# Fitting an antibody Fv to a protein adenylyltransferase

This site on a protein adenylyltransferase mixes exposed aromatic and aliphatic side chains with acids and lysines. The chemical problem is to cover the greasy surface while leaving nearby charges with either water or a partner.

Target sequence: MPPKNLTKNSILKLLNAHRTDFKQYSVKKLGLFGSYLNGKPKKNSDIDLFVELEKPTFDNYMELKFLLEGIFSRKIDLVTEGALKPALKYIKKEAAYAEVA

Starting Fv: VH: QVQLVQSGAEVKKPGASVKVSCKAFGYTFTEYGIHWVRQAPGQGLEWVGWIYLKRGRTKYAQKFQGRVTMTRDTSISTAYMELSRLRSDDTAVYYCARGTLLGYSFTNDVWGQGTMVTVSS VL: DIQMTQSPSSVSASVGDRVTIACRASQDILGILNWYQQRPGKAPQLLIYAADTLESGVPSRFSGSGSGTDFTLTINSLQPEDFATYYCQQNKSGIPTFGGGTKLEIK

Here is the predicted structure of the unmutated complex.
Amino acid sequence: MPPKNLTKNSILKLLNAHRTDFKQYSVKKLGLFGSYLNGKPKKNSDIDLFVELEKPTFDNYMELKFLLEGIFSRKIDLVTEGALKPALKYIKKEAAYAEVA
Amino acid sequence: QVQLVQSGAEVKKPGASVKVSCKAFGYTFTEYGIHWVRQAPGQGLEWVGWIYLKRGRTKYAQKFQGRVTMTRDTSISTAYMELSRLRSDDTAVYYCARGTLLGYSFTNDVWGQGTMVTVSS
Amino acid sequence: DIQMTQSPSSVSASVGDRVTIACRASQDILGILNWYQQRPGKAPQLLIYAADTLESGVPSRFSGSGSGTDFTLTINSLQPEDFATYYCQQNKSGIPTFGGGTKLEIK
């Protein structure tokens, strides 16, 4: 069951509360996009997060994904920056960014 | 040089279990994932599940939940898939495939040769 | 689950032809789409990742395009070794799914 009252603001608050935990996985930017950013989530919507990693290794990605899924008790669609891919242009520009340490 | 080598073909009766192995060569086993994908004769590819080798954490396709177990032995760089309560429609070639991140896309860049599992009465 | 619809299911073509294979996702998968080639009796091999990036060693006659829900694989100037089955795969949701395959046969 997804947590009740999951909103743009509660997601960002939880991300900010964990900002030092993300540093160990080399997070430089972490931002919300998708339905929770636009205010139209369905009850079971996945949380869409954009991340930039200083060291974009498979391990850093997977450990961060597991941490985030633990925080939210939900599936996380975690999108890394791909160099120069069209799909990332609007996400990077429009995401609501959490604080990073 | 990077290679995945799977165990040999199996013939099983309905109701039995099968355990397929997948041994990795030429790379650091625990820095990647292993996916299991099957293909029934004349059919397409169907994802069964995967294991994150560093932690042994798994995720299975809903269709197989409760019948499949994926494990690994990091000391011999080997992953395993065990499928229980076999049915005739489990007859397929079972592939293991290395999981990695290329750009922002998860991919299966190295595949084993496949293991034929035949389930017949 | 994100469903992947691949078309056509089969196509007959001649050496030298240009072939386009389509793949549609049931929901937005951004550019998180891979293409695999499977020759008869062999394991699949990665061809294209991230919608449009060729894997190392893949000839330039292969190209991929698309984003969102609609993707294509194009093979220019078919060669004999290109007659195989092609699968698309998404992995945006953390549960990868494959298209049904397109069998490319020699005319």

Every structure and binding outcome here is computed rather than measured. Numbering is sequential along each chain and follows no antibody scheme. Binder residues carry VH or VL, and unprefixed residues are the target's. Each trial mutates the reference, meaning the best design so far.

## Trial 1: VH T30S + VH Y52H + VH K54R + VL G31R

VH Y52 lies against F58, M62, E63 and F66 and hydrogen-bonds to D59 and E63. VH T30 grazes D59, VH K54 grazes both acids, and VL G31 has no steady partner. When these mutations are applied, predicted binding weakens. No reliable pose emerges, so losing the tyrosine is only a suspected cause.

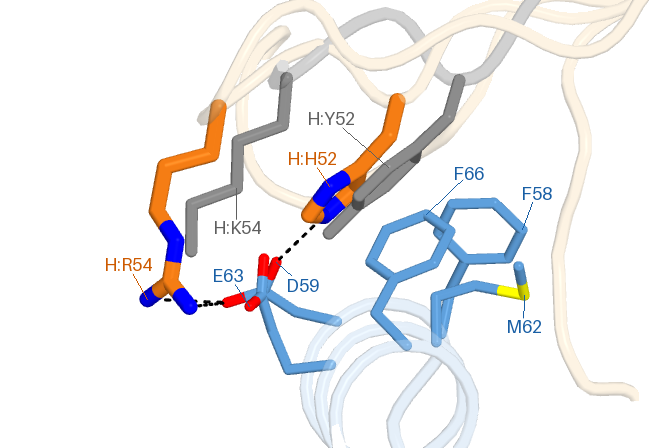
VH Y52H + VH K54R near F58, D59, M62, E63 and F66, with old side chains gray, new ones orange and target residues blue. In every panel, a dashed line is a polar contact in that particular model; the discussion ignores those that don't recur across predictions.

## Trial 2: VH G99E + VH G103D

VH G99 skims F58, and VH G103 makes no lasting contact. Predicted effect on the binder's hold: tighter, making this the reference. VH E99 packs against F58 and VH D103 brushes G82, while VL A50 and VL S67 engage K85. Filling space beside F58 may help, though neither mutation is isolated.

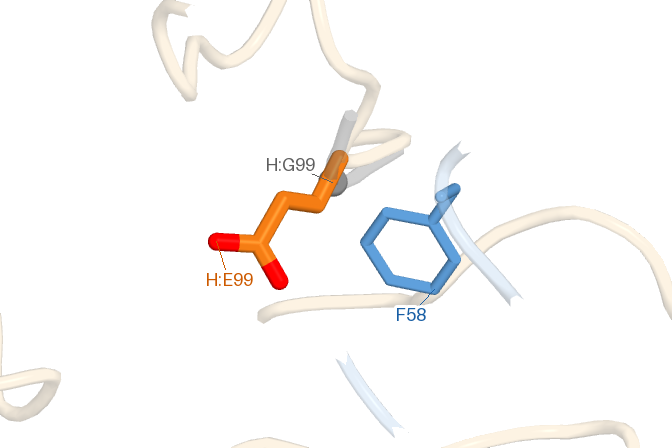
VH G99E beside F58.

## Trial 3: VH G33T + VL L30P

VH G33 grazes F58, and VL L30 rests on V79 and L88. The computed outcome against the reference is a large loss, with no dependable pose. Threonine may crowd F58, or proline may strip away hydrophobic packing in CDR-L1.

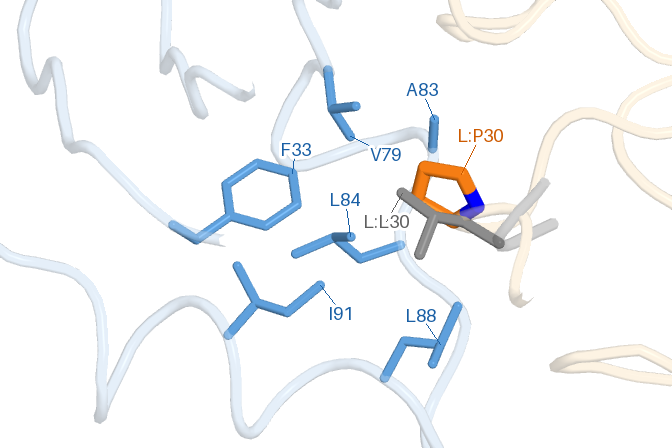
VL L30P among F33, V79, L88 and I91.

## Trial 4: VH D103Y + VH Y104R

VH D103 brushes G82, while VH Y104 covers P56 and G82 and makes a backbone hydrogen bond to T80. This variant is a weaker predicted binder than the reference. VH Y103 only skims G82 and A83, and VH R104 only A83, suggesting that the CDR-H3 tip loses its seat.

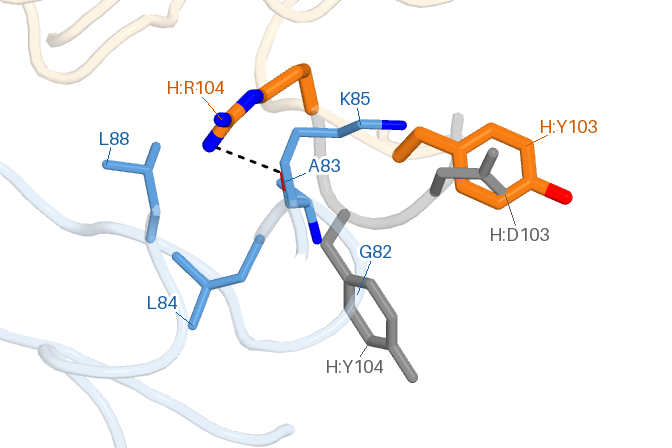
VH D103Y + VH Y104R near G82, A83 and K85, with the old binder laid onto the new pose.

## Trial 5: VH E99G + VH L102I + VH S105Y + VL G31K

VH E99 contacts F58, and VL G31 shares a backbone hydrogen bond with A83. VH L102 and VH S105 lack steady partners. The prediction: a far poorer binder. The pose is too uncertain to assign a cause.

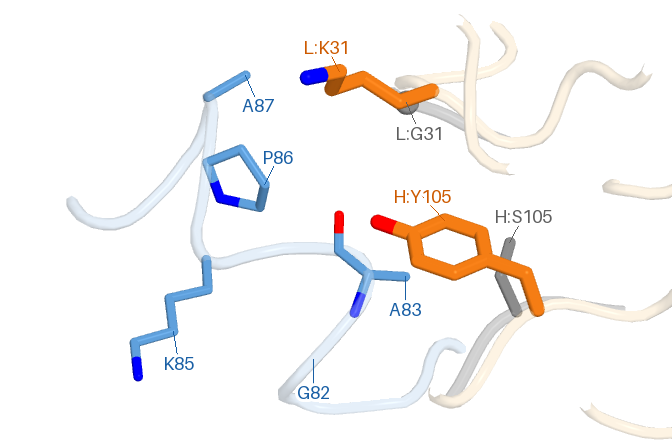
VL G31K + VH S105Y near G82, A83 and K85.

## Trial 6: VH G33D + VH R57N + VL S93D + VL I95V

VH G33 skims F58 and VH R57 lies on F66. VL S93 makes a backbone hydrogen bond to K75, which VL I95 grazes. Given these mutations, the Fv is expected to bind much worse. No trustworthy pose results, but burying aspartate beside F58 could be costly.

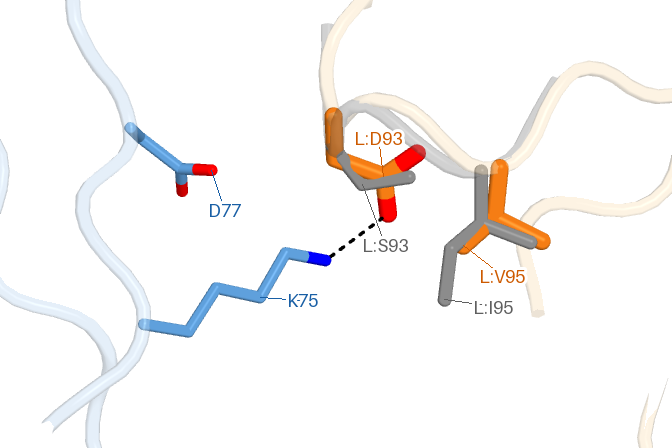
VL S93D + VL I95V near K75 and D77.

## Trial 7: VH L101P

VH L101 rests on P56. When proline replaces it, modelled binding weakens. VH P101 has no steady contact, and VH Y104 loses its bond to T80. Proline probably both removes packing and reshapes the loop.

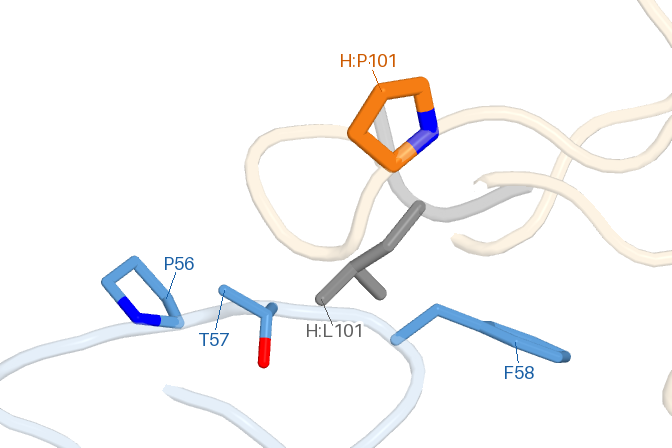
VH L101P near P56, T57 and F58.

## Trial 8: VH F106Y

VH F106 nestles against F58 and Y61. Predicted effect of tyrosine on the hold: looser. Its ring keeps both partners, so these contacts do not explain the loss. The added hydroxyl may be costly to bury.

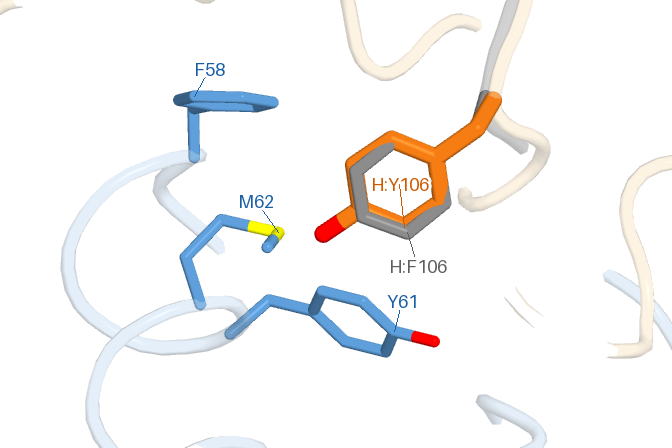
VH F106Y beside F58, Y61 and M62.

## Trial 9: VH R57W

VH R57 lies along F66. The computed outcome for tryptophan is a wash, and the reference stays. VH W57 also covers F66 while VH Y52 loses that contact, possibly an even trade.

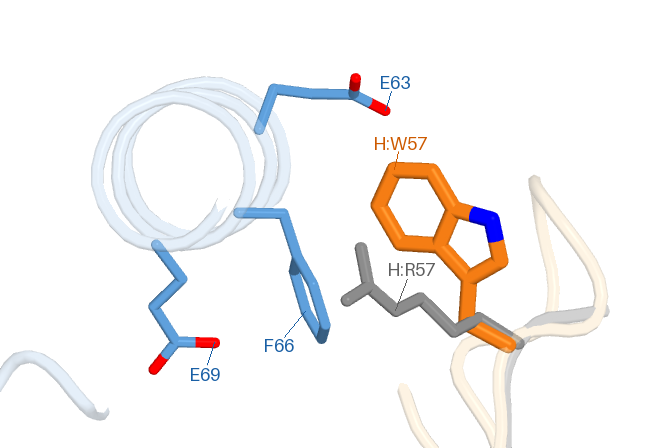
VH R57W near E63, F66 and E69.

## Trial 10: VH F106W + VL S93E

VH F106 meets F58 and Y61, and VL S93 has its backbone bond to K75. This variant is a much weaker predicted binder and has no reliable pose. The indole may be too bulky, although the new acid could also be responsible.

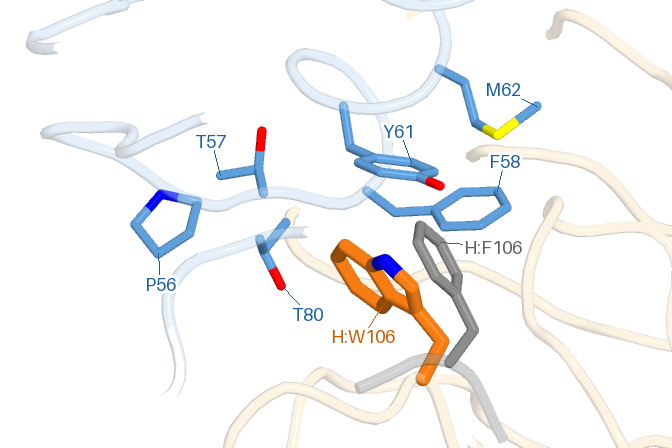
VH F106W among F58, Y61, M62 and T80.

## Trial 11: VH R55E + VH R57K

VH R55 forms a salt bridge with E63, and VH R57 covers F66. The prediction: on par with the reference, which stays. VH K57 keeps the packing, while VH E55 puts like charges together at E63. Tolerance of this reversal suggests the bridge contributes little, perhaps because water screens it.

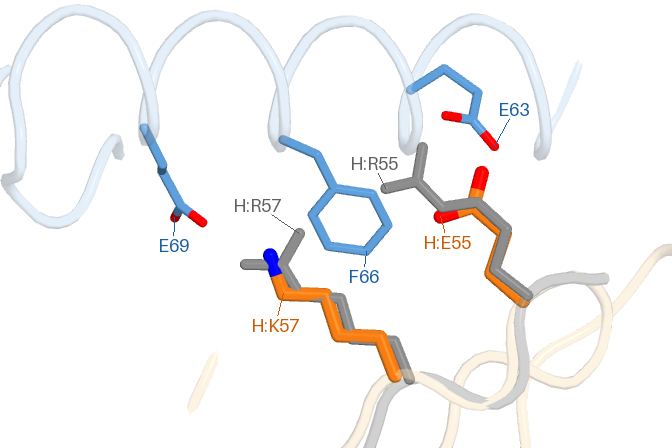
VH R55E + VH R57K near E63, F66 and E69.

## Trial 12: VH E99F + VH F106P + VL G31T + VL G94D

VH E99 contacts F58, and VH F106 contacts F58 and Y61. VL G31 bonds to the A83 backbone, and VL G94 grazes K65. Given these mutations, the Fv is expected to bind better, and it becomes the reference.

VH F99 spans F58 and M62, whereas VH P106 only brushes Y61. VL T31 hydrogen-bonds to the A83 backbone and packs against K85 and L88. VL D94 meets K65, though close to the like charge of E69. The new phenylalanine plausibly takes over from the old one, but credit belongs to the set.

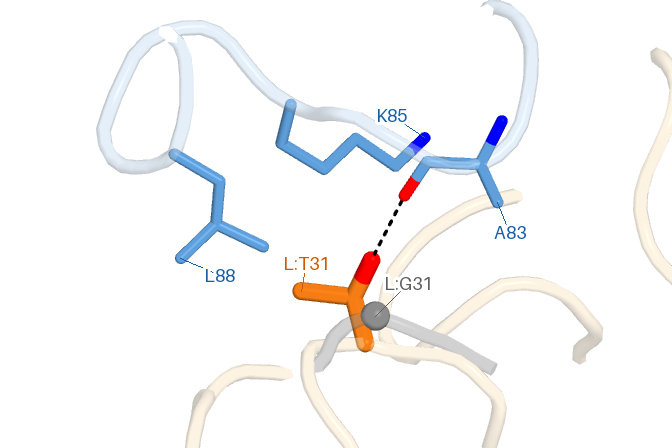
VL G31T beside A83, K85 and L88.

## Trial 13: VH L101Y + VH Y104Q

VH L101 now rests on F58 and Y61, while VH Y104 holds P56, G82 and T80. When both are mutated, predicted binding is about unchanged, and the reference stays. Those contacts persist, VH Y101 reaches T80, and VH Q104 hydrogen-bonds to Y61. Seating this loop may matter more than keeping a ring at VH 104.

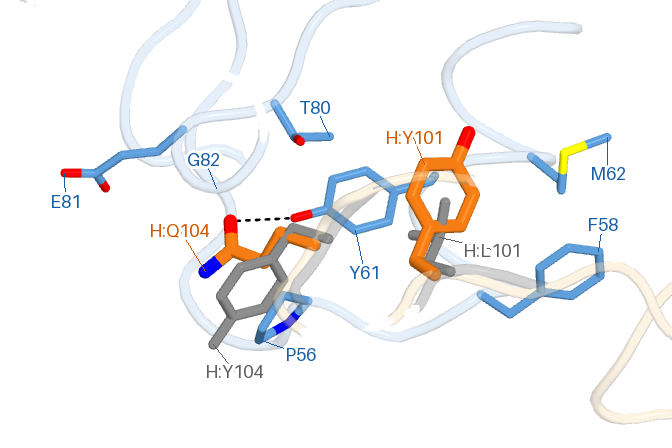
VH L101Y + VH Y104Q near P56, F58, Y61, T80 and G82.

## Trial 14: VH F99L + VL T31D

VH F99 covers F58 and M62, and VL T31 engages A83, K85 and L88. Predicted effect on the hold: looser. VH L99 keeps only F58, and VL D31 merely skims K85 and A87. Reduced packing at either position could account for it.

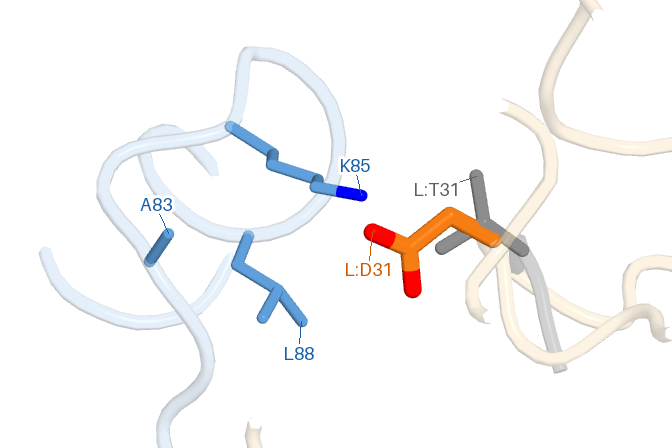
VL T31D near A83, K85 and L88.

## Trial 15: VH Y32W + VH Y52L + VH R55S + VH P106V

VH Y52 packs along the helix and hydrogen-bonds to D59 and E63, and VH R55 pairs with E63. VH Y32 grazes F58, and VH P106 grazes Y61. The computed outcome is a loss.

VH W32 still only grazes F58, VH S55 hydrogen-bonds to E63, and VH L52 keeps hydrophobic packing without the hydrogen bonds. VH V106 meets F58 and Y61, while VH F99 loses M62. The missing tyrosine bonds or the lost M62 contact may be the cost.

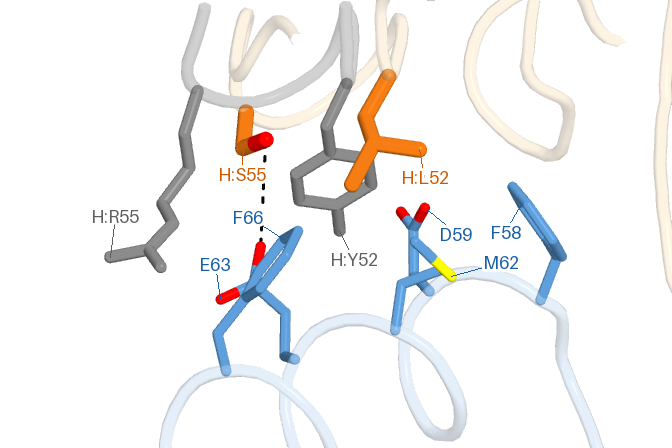
VH Y52L + VH R55S near F58, D59, M62, E63 and F66.

## Trial 16: VL I95P

VL I95 leans on K75. The proline variant is a stronger predicted binder and becomes the reference. VL P95 hardly reaches K75, but VL S93 gains hydrogen bonds to D46 and D77, and VH K59 replaces VH R57 in a salt bridge with E69. The benefit seems indirect, perhaps because proline holds CDR-L3 in a favorable shape.

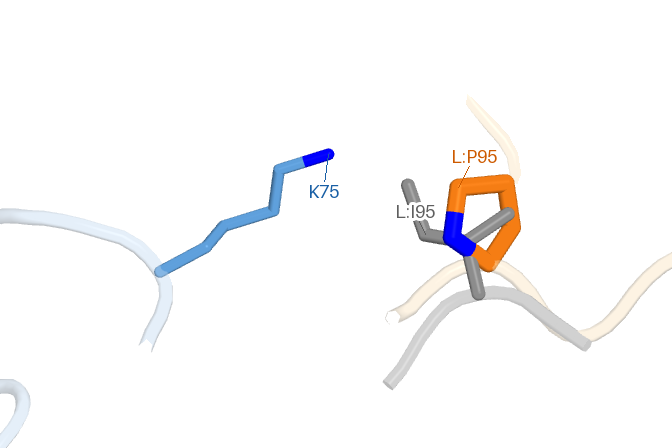
VL I95P beside K75.

## Trial 17: VH F99G + VL D94G

VH F99 covers F58 and M62. VL D94, still near E69, has a salt bridge with K65 and a backbone bond to K75. The prediction: a far poorer binder. VH G99 only skims F58, and VL G94 only D77. Lost packing, lost charge pairing and floppier loops could all contribute.

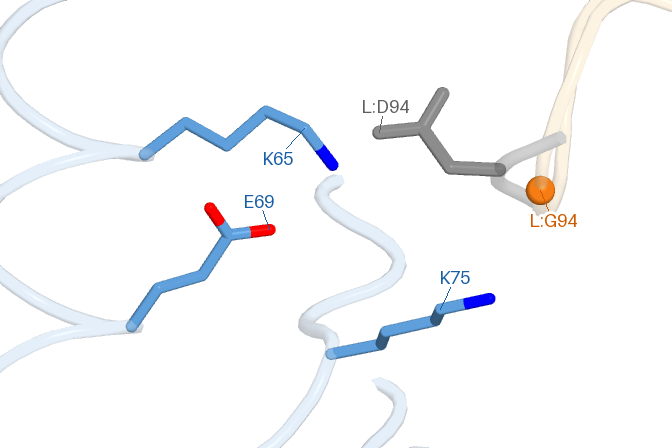
VL D94G near K65, E69 and K75.

## Trial 18: VH G33A + VH K54E + VH F99V + VL D94N

VH G33 grazes F58, and VH F99 spans F58 and M62. VH K54 pairs with D59, and VL D94 with K65. Given these mutations, the Fv is expected to bind much worse.

VH A33 and VH V99 both meet F58, but VH V99 and VH Y52 miss M62. VH E54 presses a like charge against D59, and VL N94 keeps the K75 backbone bond without the salt bridge. Uncovering M62 and breaking charge pairs are plausible causes that cannot be separated here.

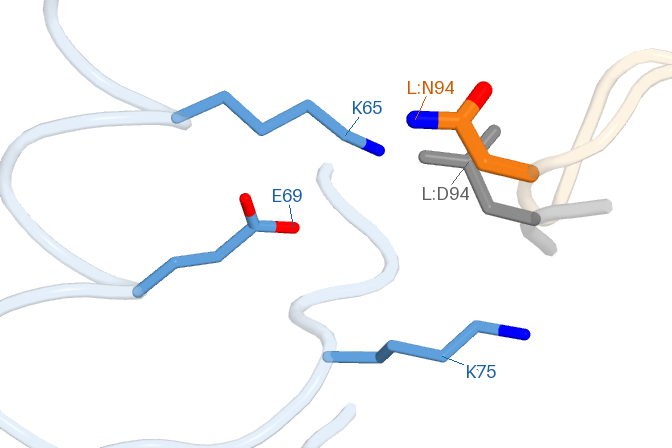
VL D94N near K65, E69 and K75.

## The resulting design

The best design comes from trial 16 and carries VH G99F + VH G103D + VH F106P + VL G31T + VL G94D + VL I95P relative to the start. Its predicted binding is far better, and its interface is modelled with confidence.

Final Fv: VH: QVQLVQSGAEVKKPGASVKVSCKAFGYTFTEYGIHWVRQAPGQGLEWVGWIYLKRGRTKYAQKFQGRVTMTRDTSISTAYMELSRLRSDDTAVYYCARFTLLDYSPTNDVWGQGTMVTVSS VL: DIQMTQSPSSVSASVGDRVTIACRASQDILTILNWYQQRPGKAPQLLIYAADTLESGVPSRFSGSGSGTDFTLTINSLQPEDFATYYCQQNKSDPPTFGGGTKLEIK

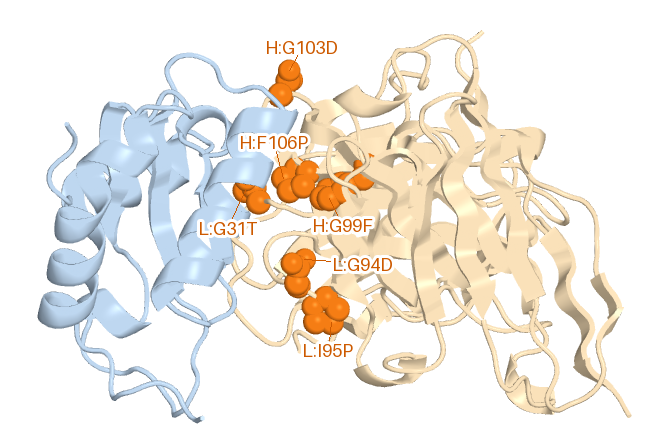
The final complex, with the target pale blue, the binder pale orange and side chains that differ from the start as orange spheres.

## What this target wants

The predictions favor hydrophobic cover over F58, Y61, M62 and F66, supplied by VH W50, VH Y52, VH F99 and VH L101, with the tyrosine also bonding to D59 and E63. Aliphatic VL L30 covers a second patch at F33, V79, L88 and I91. Small, polar VL T31 suits the A83 backbone, and VH Y104 seats CDR-H3 at P56, T80 and G82.

Around these patches, the favored design pairs VL D94 with K65, VL D52 with K85, VL K92 with D48 and D77, VH K54 with D59, and VH K59 with E69. VH 55 and VH 57 tolerate some change.

Proline depends on position: it is favored alone at VL 95, accepted at VH 106 alongside VH F99, and disfavored at VH 101. The predictions also argue against tyrosine at VH 106. Less certainly, because those mutations come in groups, they argue against enlarging VH G33, shrinking VH F99, replacing VH Y52 or removing the charge of VL D94.